# Nanobody mutations against a transglycosylase SLT domain protein

A tryptophan on a helix, in the company of leucines and a loop methionine, marks this site on a transglycosylase SLT domain-containing protein from Gammaproteobacteria. The binder is a nanobody (VHH). All structures are predicted, and every change in binding is a model's assessment of them, not a measurement.

Target sequence: MTINAVDLTEHVIKPTLDYLGMHSLAAEKLLLGTAAQESDFDPFYQHCESQSQGIGIYQITSTQHRTVWDEYLAFRPDLASKVRGLASQHQFLKNPDQELKTNLAYSTAIAWIIYLQSEHQLPAADDVDGLGHFWEQNFCHHSSCHAQDFSSWFSRHAVA

Starting nanobody: EVQLVESGGGLVQAGGSLRLFCAASGFTFSDYLMAWLRQAPGKRREWVAYIKSDGTTDYADSVRDRFTISRDNAKNTVSLQMNSLKPEDTAIYFCAASGNNNIDPNYLNFVAEHWGQGTQVTVSS

In silico complex, binder last:
């Protein structure tokens, strides 16, 4: 089951970035392209033979998830409070990794914070090749990450 | 085609004043949040002040009450009046623009859409 890219953008990515106070077209494109490359917009995507399992639409690993909280959000209480506000009150306490699979807004926020940890300026919105390199360098952890696949996806799906 | 060009930087003695200007072109200036950020030697670039399209302003604590940001939508310029300058204010000052008037200024480095090349301000003791 895959999510429509326009619906993901309009109903999840943009509202989540707006809620965080961080929306820009470059950020929006980066997260959309990330979901396209990591799962083809399938929140239940699983690699059959992977030793390191990504979770949800962005394929965030349990290690990446803990690192975001322990090494970034722990020192940014206002941001941590906003991110916690996206999570289920009860389910988050019991199985926080499940939120990455079932909660698109929460997983979008965590994916965005993985990029914030790089502390590098985001490439421009019209620099899709730069966005692809940014994804490859700062997000993807599997052997088939190629920045050109990110760029090519936008070429094939660009709105006139 | 979008350009932000800073001017007005220079050398000034501690306690002095300086006024920075940023001339903007290539976008609908009146709709944009405009901001100043600075990068001191060996430090990360940090926000200093912003002014929203509706005229709302805010300032980093380190410059509050000493710096004043203003905009002139007729001339497509934003300025930063810097008074009571300290050696700590020595930095390259950058003009930035964001179409998102609700941006969290602590994250402008990541998400601002347009940047100037910067102008050097040096405050001697």
């Amino acid at each position: 089951m895959t999510i429509n890219a326009v619906d993901l953008t309009e109903h999840v990515i943009k509202p989540t970035l707006d809620y965080l106070g961080m929306h820009s077209l470059a950020a929006e494109k980066l997260l959309l392209g990330t979901a396209a490359q990591e799962s083809d917009f399938d929140p239940f995507y699983q690699h059959c033979e992977s030793q390191s399992q990504g979770i949800g639409i962005y394929q965030i690993t349990s290690t990446q998830h803990r690192t975001v909280w322990d090494e970034y959000l722990a020192f940014r209480p206002d941001l941590a409070s906003k991110v916690r506000g996206l999570a289920s009150q009860h389910q988050f306490l019991k199985n926080p990794d499940q939120e990455l699979k079932t909660n698109l807004a929460y997983s979008t926020a965590i994916a965005w914070i993985i990029y914030l940890q790089s502390e590098h300026q985001l490439p421009a919105a019209d620099d899709v090749d730069g966005l692809g390199h940014f994804w490859e360098q700062n997000f993807c952890h599997h052997s088939s990450c190629h920045a050109q696949d990110f760029s090519s996806w936008f070429s094939r799906h660009a709105v006139a | 085609e979008v350009q932000l060009v800073e001017s007005g930087g220079g050398l000034v003695q501690a306690g002095g004043s300086l006024r920075l200007f940023c001339a903007a072109s290539g976008f609908t200036f009146s709709d944009y949040l405009m901001a100043w950020l600075r990068q001191a030697p060996g430090k990360r670039r940090e926000w200093v002040a912003y002014i929203k399209s509706d005229g709302t302003t805010d300032y980093a604590d380190s410059v509050r009450d000493r710096f004043t940001i203003s905009r002139d939508n007729a001339k497509n310029t934003v300025s930063l009046q810097m008074n009571s300058l300290k050696p700590e204010d020595t930095a390259i000052y950058f003009c930035a623009a964001s179409g998102n008037n609700n941006i969290d200024p602590n994250y402008l480095n990541f998400v601002a859409e347009h940047w100037g090349q910067g102008t050097q301000v040096t405050v001697s003791s």

Numbering runs sequentially along each chain, without an antibody scheme. Each step mutates the baseline, meaning the best design so far.

## Step 1: N109→I

The binder's N109, in the CDR3 loop, only grazes target Q121. Isoleucine here is predicted to destabilize the complex severely. No reliable binding arrangement emerges, and so faint an original contact does not explain the loss.

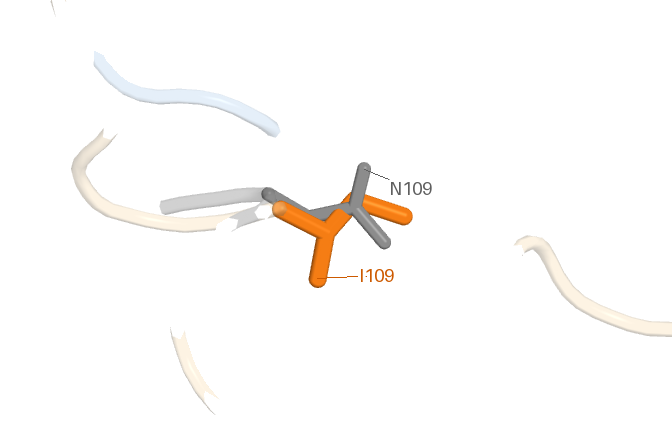
N109→I is shown with the old side chain gray and the new one orange; target residues, blue in other close-ups, are too distant to appear. These views use one predicted model apiece and draw its polar contacts as dashes; the text goes by what most predictions agree on, which may be fewer bonds.

## Step 2: Y107→W

Y107, also in CDR3, rests against the target's M22, L79 and L116. The tryptophan variant is expected to be a much weaker binder. It cannot be placed with confidence, perhaps because the double ring is too bulky for this hydrophobic patch.

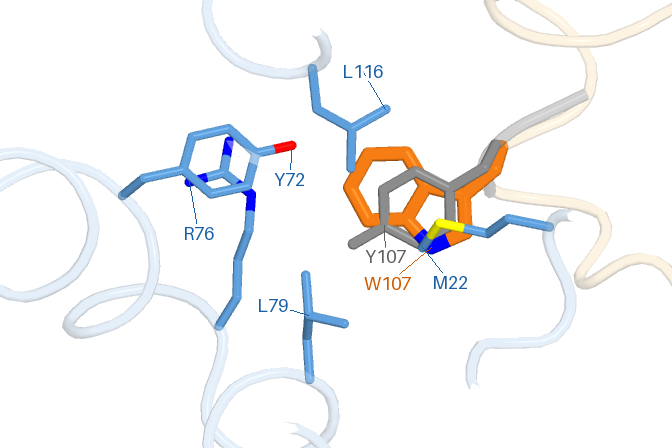
Y107→W is shown with target M22, Y72, R76, L79 and L116.

## Step 3: I103→Q and F110→V

In CDR3, I103 brushes target G21, while F110 lies against L116 and H120. Together the mutations are predicted to boost binding, and both enter the baseline.

Q103 meets target M22 and hydrogen-bonds to the H23 backbone. V110 contacts L116, E119 and L122, forming a main-chain hydrogen bond with L122, while binder D104 stops packing against G21. The smaller valine may let the loop settle closer, though this step alone cannot divide the credit.

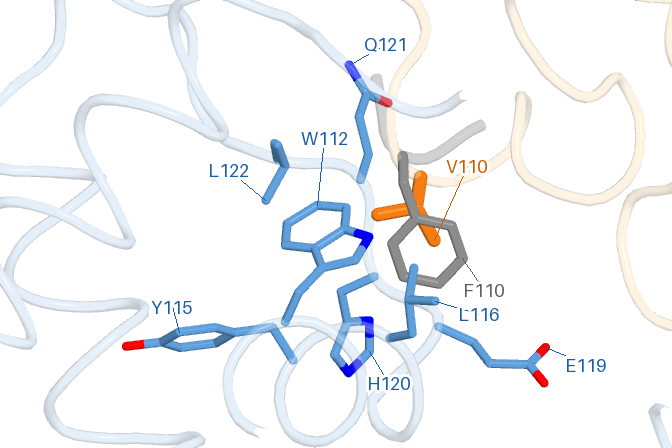
F110→V is shown with target residues including W112, L116, E119, H120 and L122.

## Step 4: E113→D

E113 in CDR3 has no lasting contact with the target. Shortening it to aspartate is predicted to be helpful, and D113 is carried forward. It keeps the negative charge and just reaches target S24, too light a touch to account for the gain.

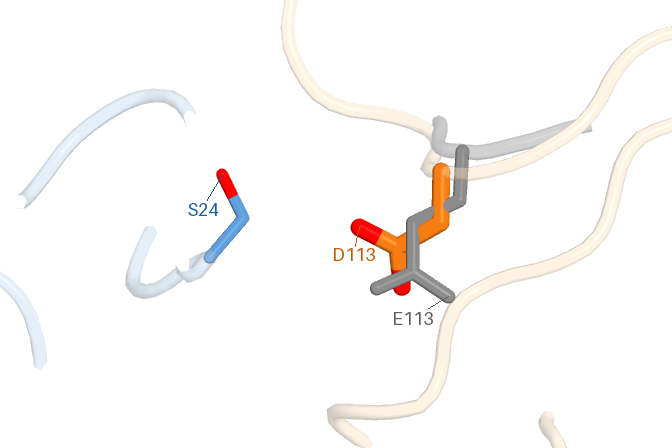
E113→D is shown beside target S24.

## Step 5: V111→D

V111 in CDR3 leans on the target's tryptophan, W112. Aspartate is predicted to diminish binding sharply. The variant has no dependable placement, probably because burying a carboxylate against an aromatic ring is costly.

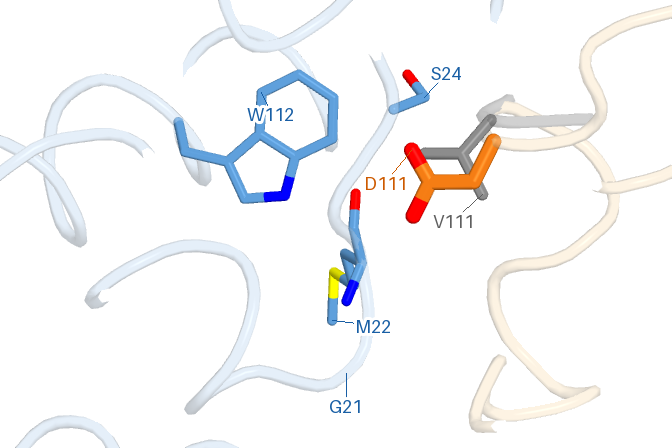
V111→D, overlaid on the earlier design's pose, is shown with target G21, M22, S24 and W112.

## Step 6: Q103→V and V110→F

Binder Q103 touches target M22 and bonds to the H23 backbone; V110 engages L116, E119 and L122. This pair is predicted to be very harmful.

The nanobody adopts a different pose, with V103 making no steady contact and F110 against target H65, R66, W69, F92 and P96. These new contacts likely signal that the original fit is lost, through either mutation or both.

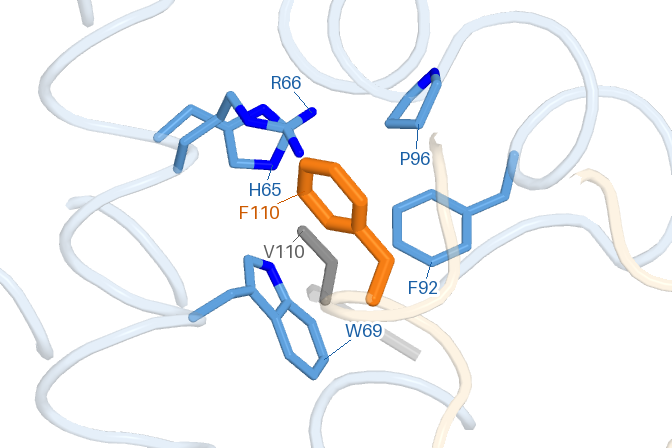
V110→F, with the old binder overlaid on the new pose, is shown with target H65, R66, W69, F92 and P96.

## Step 7: N100→M and Y107→F

N100 in CDR3 hydrogen-bonds to the backbone of target H23, and Y107 covers M22, L79 and L116. Changing both is predicted to destabilize the complex greatly, leaving its geometry uncertain. Methionine lacks the bonding amide and phenylalanine lacks the hydroxyl, so either loss could matter.

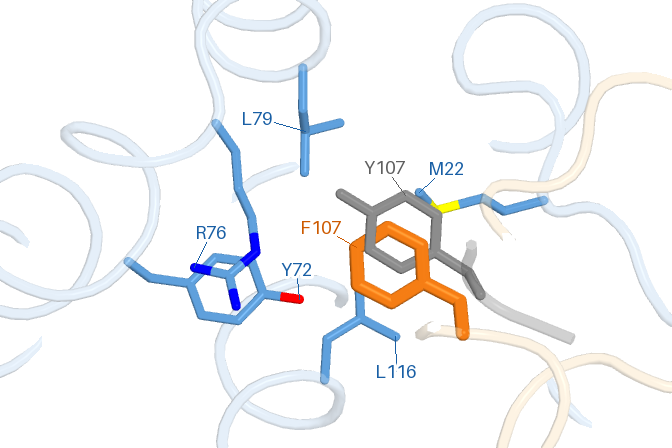
Y107→F is shown among target M22, Y72, R76, L79 and L116.

## Step 8: N102→S and V111→S

N102 in CDR3 skims target G21, and V111 sits against W112. With two serines, the nanobody is expected to be a far weaker binder and finds no convincing pose. Losing hydrophobic contact with W112 would fit step 5, but a contribution from position 102 cannot be excluded.

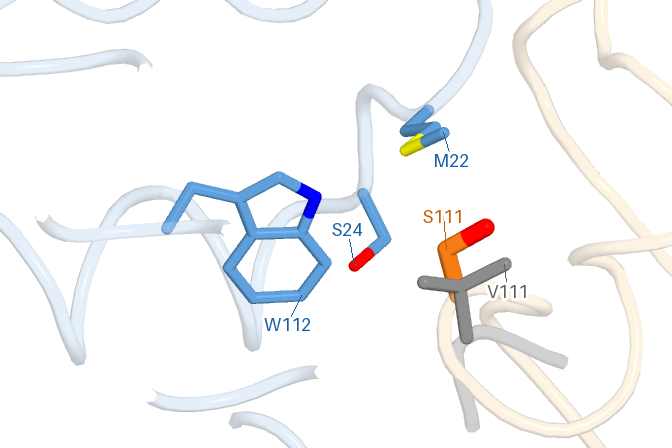
V111→S is shown with target M22, S24 and W112.

## Step 9: D113→K

Binder D113 lightly touches target S24. Reversing its charge is predicted to be highly harmful, and no clear binding mode remains. Since aspartate also outperforms glutamate, the position may prefer a short, acidic side chain, although the contacts do not show why.

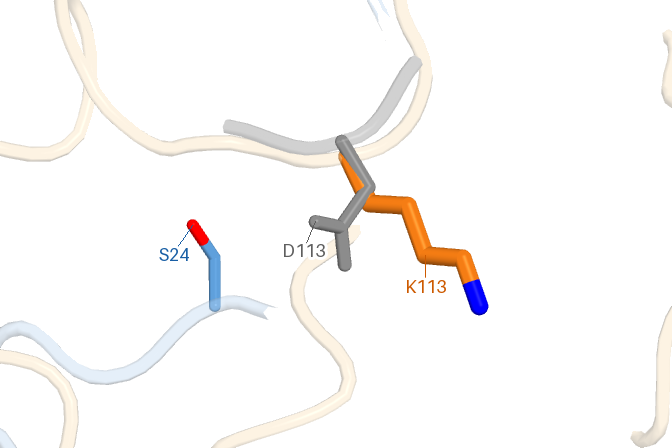
D113→K is shown next to target S24.

## Step 10: Q103→E

Binder Q103 lies against target M22 and hydrogen-bonds to the H23 backbone. Glutamate is predicted to diminish binding, so the baseline stands. E103 keeps the M22 contact but loses the bond, plausibly leaving a charge near the interface without a partner.

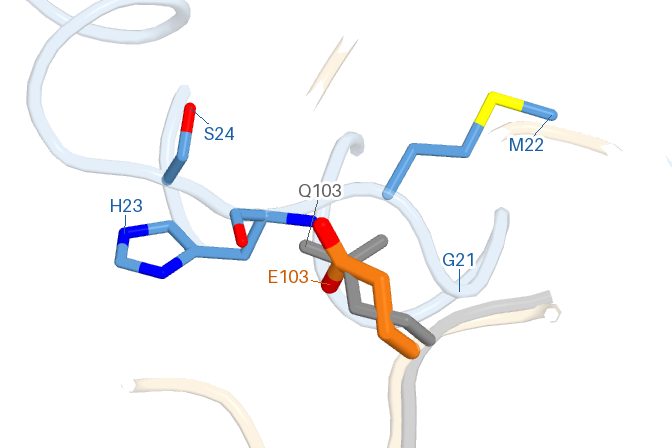
Q103→E is shown with target G21, M22, H23 and S24.

## Step 11: N100→D and Y107→F

The binder's N100 bonds to the main chain of target H23, while Y107 contacts M22, L79 and L116. These mutations are predicted to destabilize the complex heavily, and no trustworthy pose results. Aspartate cannot donate a hydrogen bond as asparagine does, but Y107→F is shared with step 7 and could explain both outcomes.

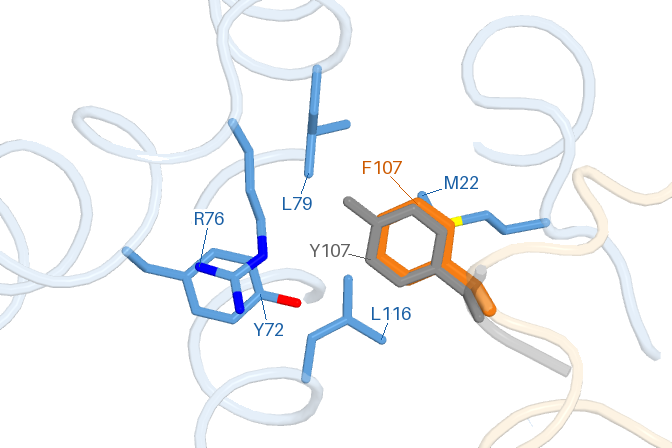
Y107→F appears with target M22, Y72, R76, L79 and L116.

## Step 12: Y107→H

The ring of binder Y107 spans target M22, L79 and L116. Histidine in its place is predicted to diminish binding greatly. H107 still touches M22 and L116 but loses L79, suggesting that a smaller, more polar ring covers the patch poorly.

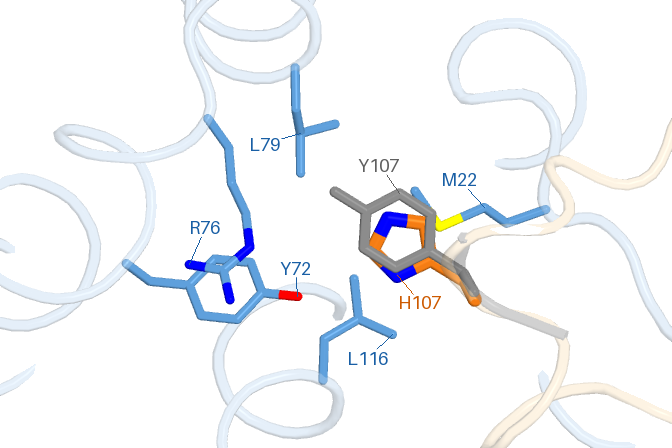
Y107→H is shown with target M22, Y72, R76, L79 and L116.

## Step 13: Y107→L

Leucine replaces the binder tyrosine that meets target M22, L79 and L116. The result is expected to be a much weaker binder, with no well-defined position on the target. Hydrophobicity alone seems insufficient; tyrosine's reach, flat shape or hydroxyl may be needed.

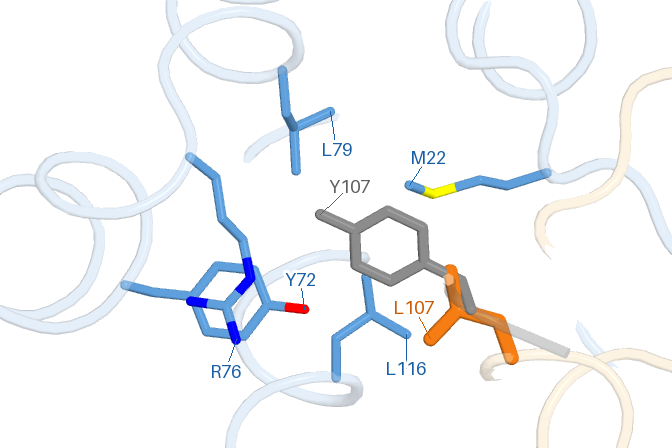
Y107→L is shown among target M22, Y72, R76, L79 and L116.

## Step 14: Q103→I

Binder Q103 contacts target M22 and bonds to the H23 backbone. Returning to the starting isoleucine is predicted to stabilize the complex, and this becomes the baseline.

I103 only grazes G21 and H23, but binder V110 now also reaches target W112. A better-seated loop may outweigh the lost hydrogen bond. The result also points to F110→V as the useful half of step 3.

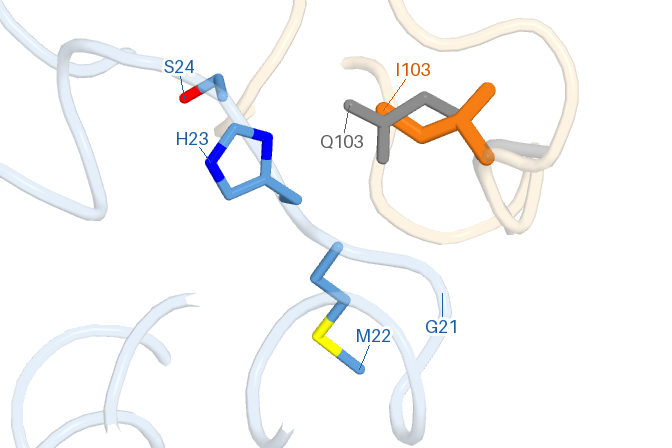
Q103→I is shown with target G21, M22, H23 and S24.

## Step 15: Y107→L and V110→L

Binder Y107 rests on target M22, L79 and L116, while V110 nestles among W112, L116, E119 and L122. Two leucines are predicted to be very harmful, and the nanobody cannot be reliably placed. Y107→L is damaging enough alone in step 13 that the effect of L110 remains unknown.

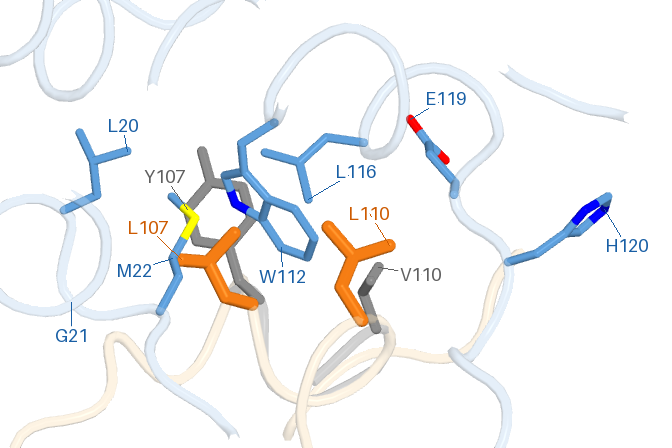
V110→L and Y107→L, overlaid on the earlier design's pose, are shown with target residues including M22, W112, L116 and E119.

## Step 16: V110→F

Binder V110 touches target W112, L116, E119 and L122, and shares a backbone hydrogen bond with L122. Phenylalanine is predicted to destabilize the complex, so valine stays.

F110 keeps that bond but packs only against L116 and H120. Target E119 also loses its packing with binder R44 and its backbone hydrogen bond with binder N109. The larger ring probably holds this target loop away from the nanobody.

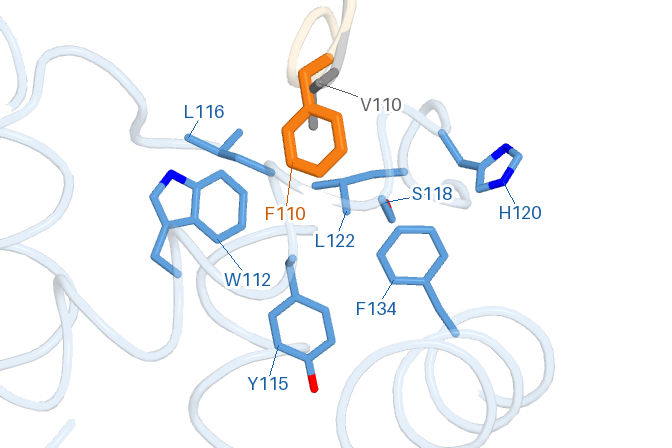
V110→F is shown with target residues including W112, L116, H120 and L122.

## The resulting design and the target's preferences

The best design is the baseline from step 14, which differs from the start by F110→V and E113→D. It is expected to be a far stronger binder than the start, and its interface is modelled with confidence.

Final nanobody: EVQLVESGGGLVQAGGSLRLFCAASGFTFSDYLMAWLRQAPGKRREWVAYIKSDGTTDYADSVRDRFTISRDNAKNTVSLQMNSLKPEDTAIYFCAASGNNNIDPNYLNVVADHWGQGTQVTVSS

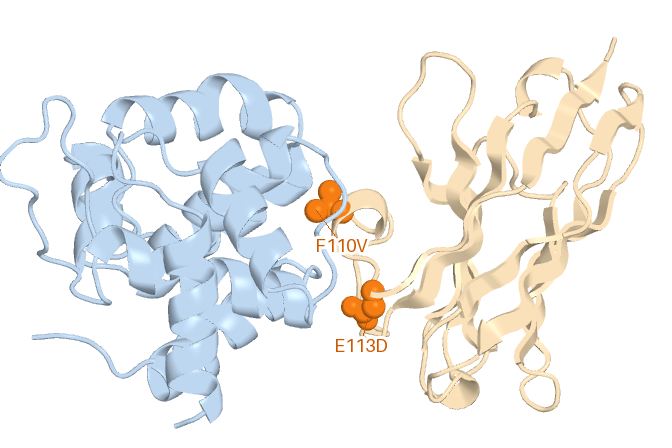
The final complex is shown with the target pale blue, the binder pale orange and side chains that differ from the start as orange spheres.

The predictions favor a hydrophobic center built from CDR3: tyrosine at 107 over target M22, L79 and L116, a compact valine at 110 among W112, L116, E119 and L122, and a nonpolar valine at 111 against W112. They also prefer aspartate at 113 and isoleucine at 103, although both scarcely touch the target.

Around that center, binder N100, D104, N109 and V110 hydrogen-bond to the target backbone at H23, G21, E119 and L122, respectively. In the framework, which these steps leave untested, R44 forms a salt bridge with target E119, R45 hydrogen-bonds to Q121, and W115 lies against Q121.

The predictions argue against tryptophan, histidine or leucine at binder position 107, isoleucine at 109, phenylalanine at 110, a negative charge at 103 or 111, and lysine at 113. Mutations of N100 and N102, like Y107→F, appear only in unfavorable pairs, so keeping the original residues there is the cautious choice.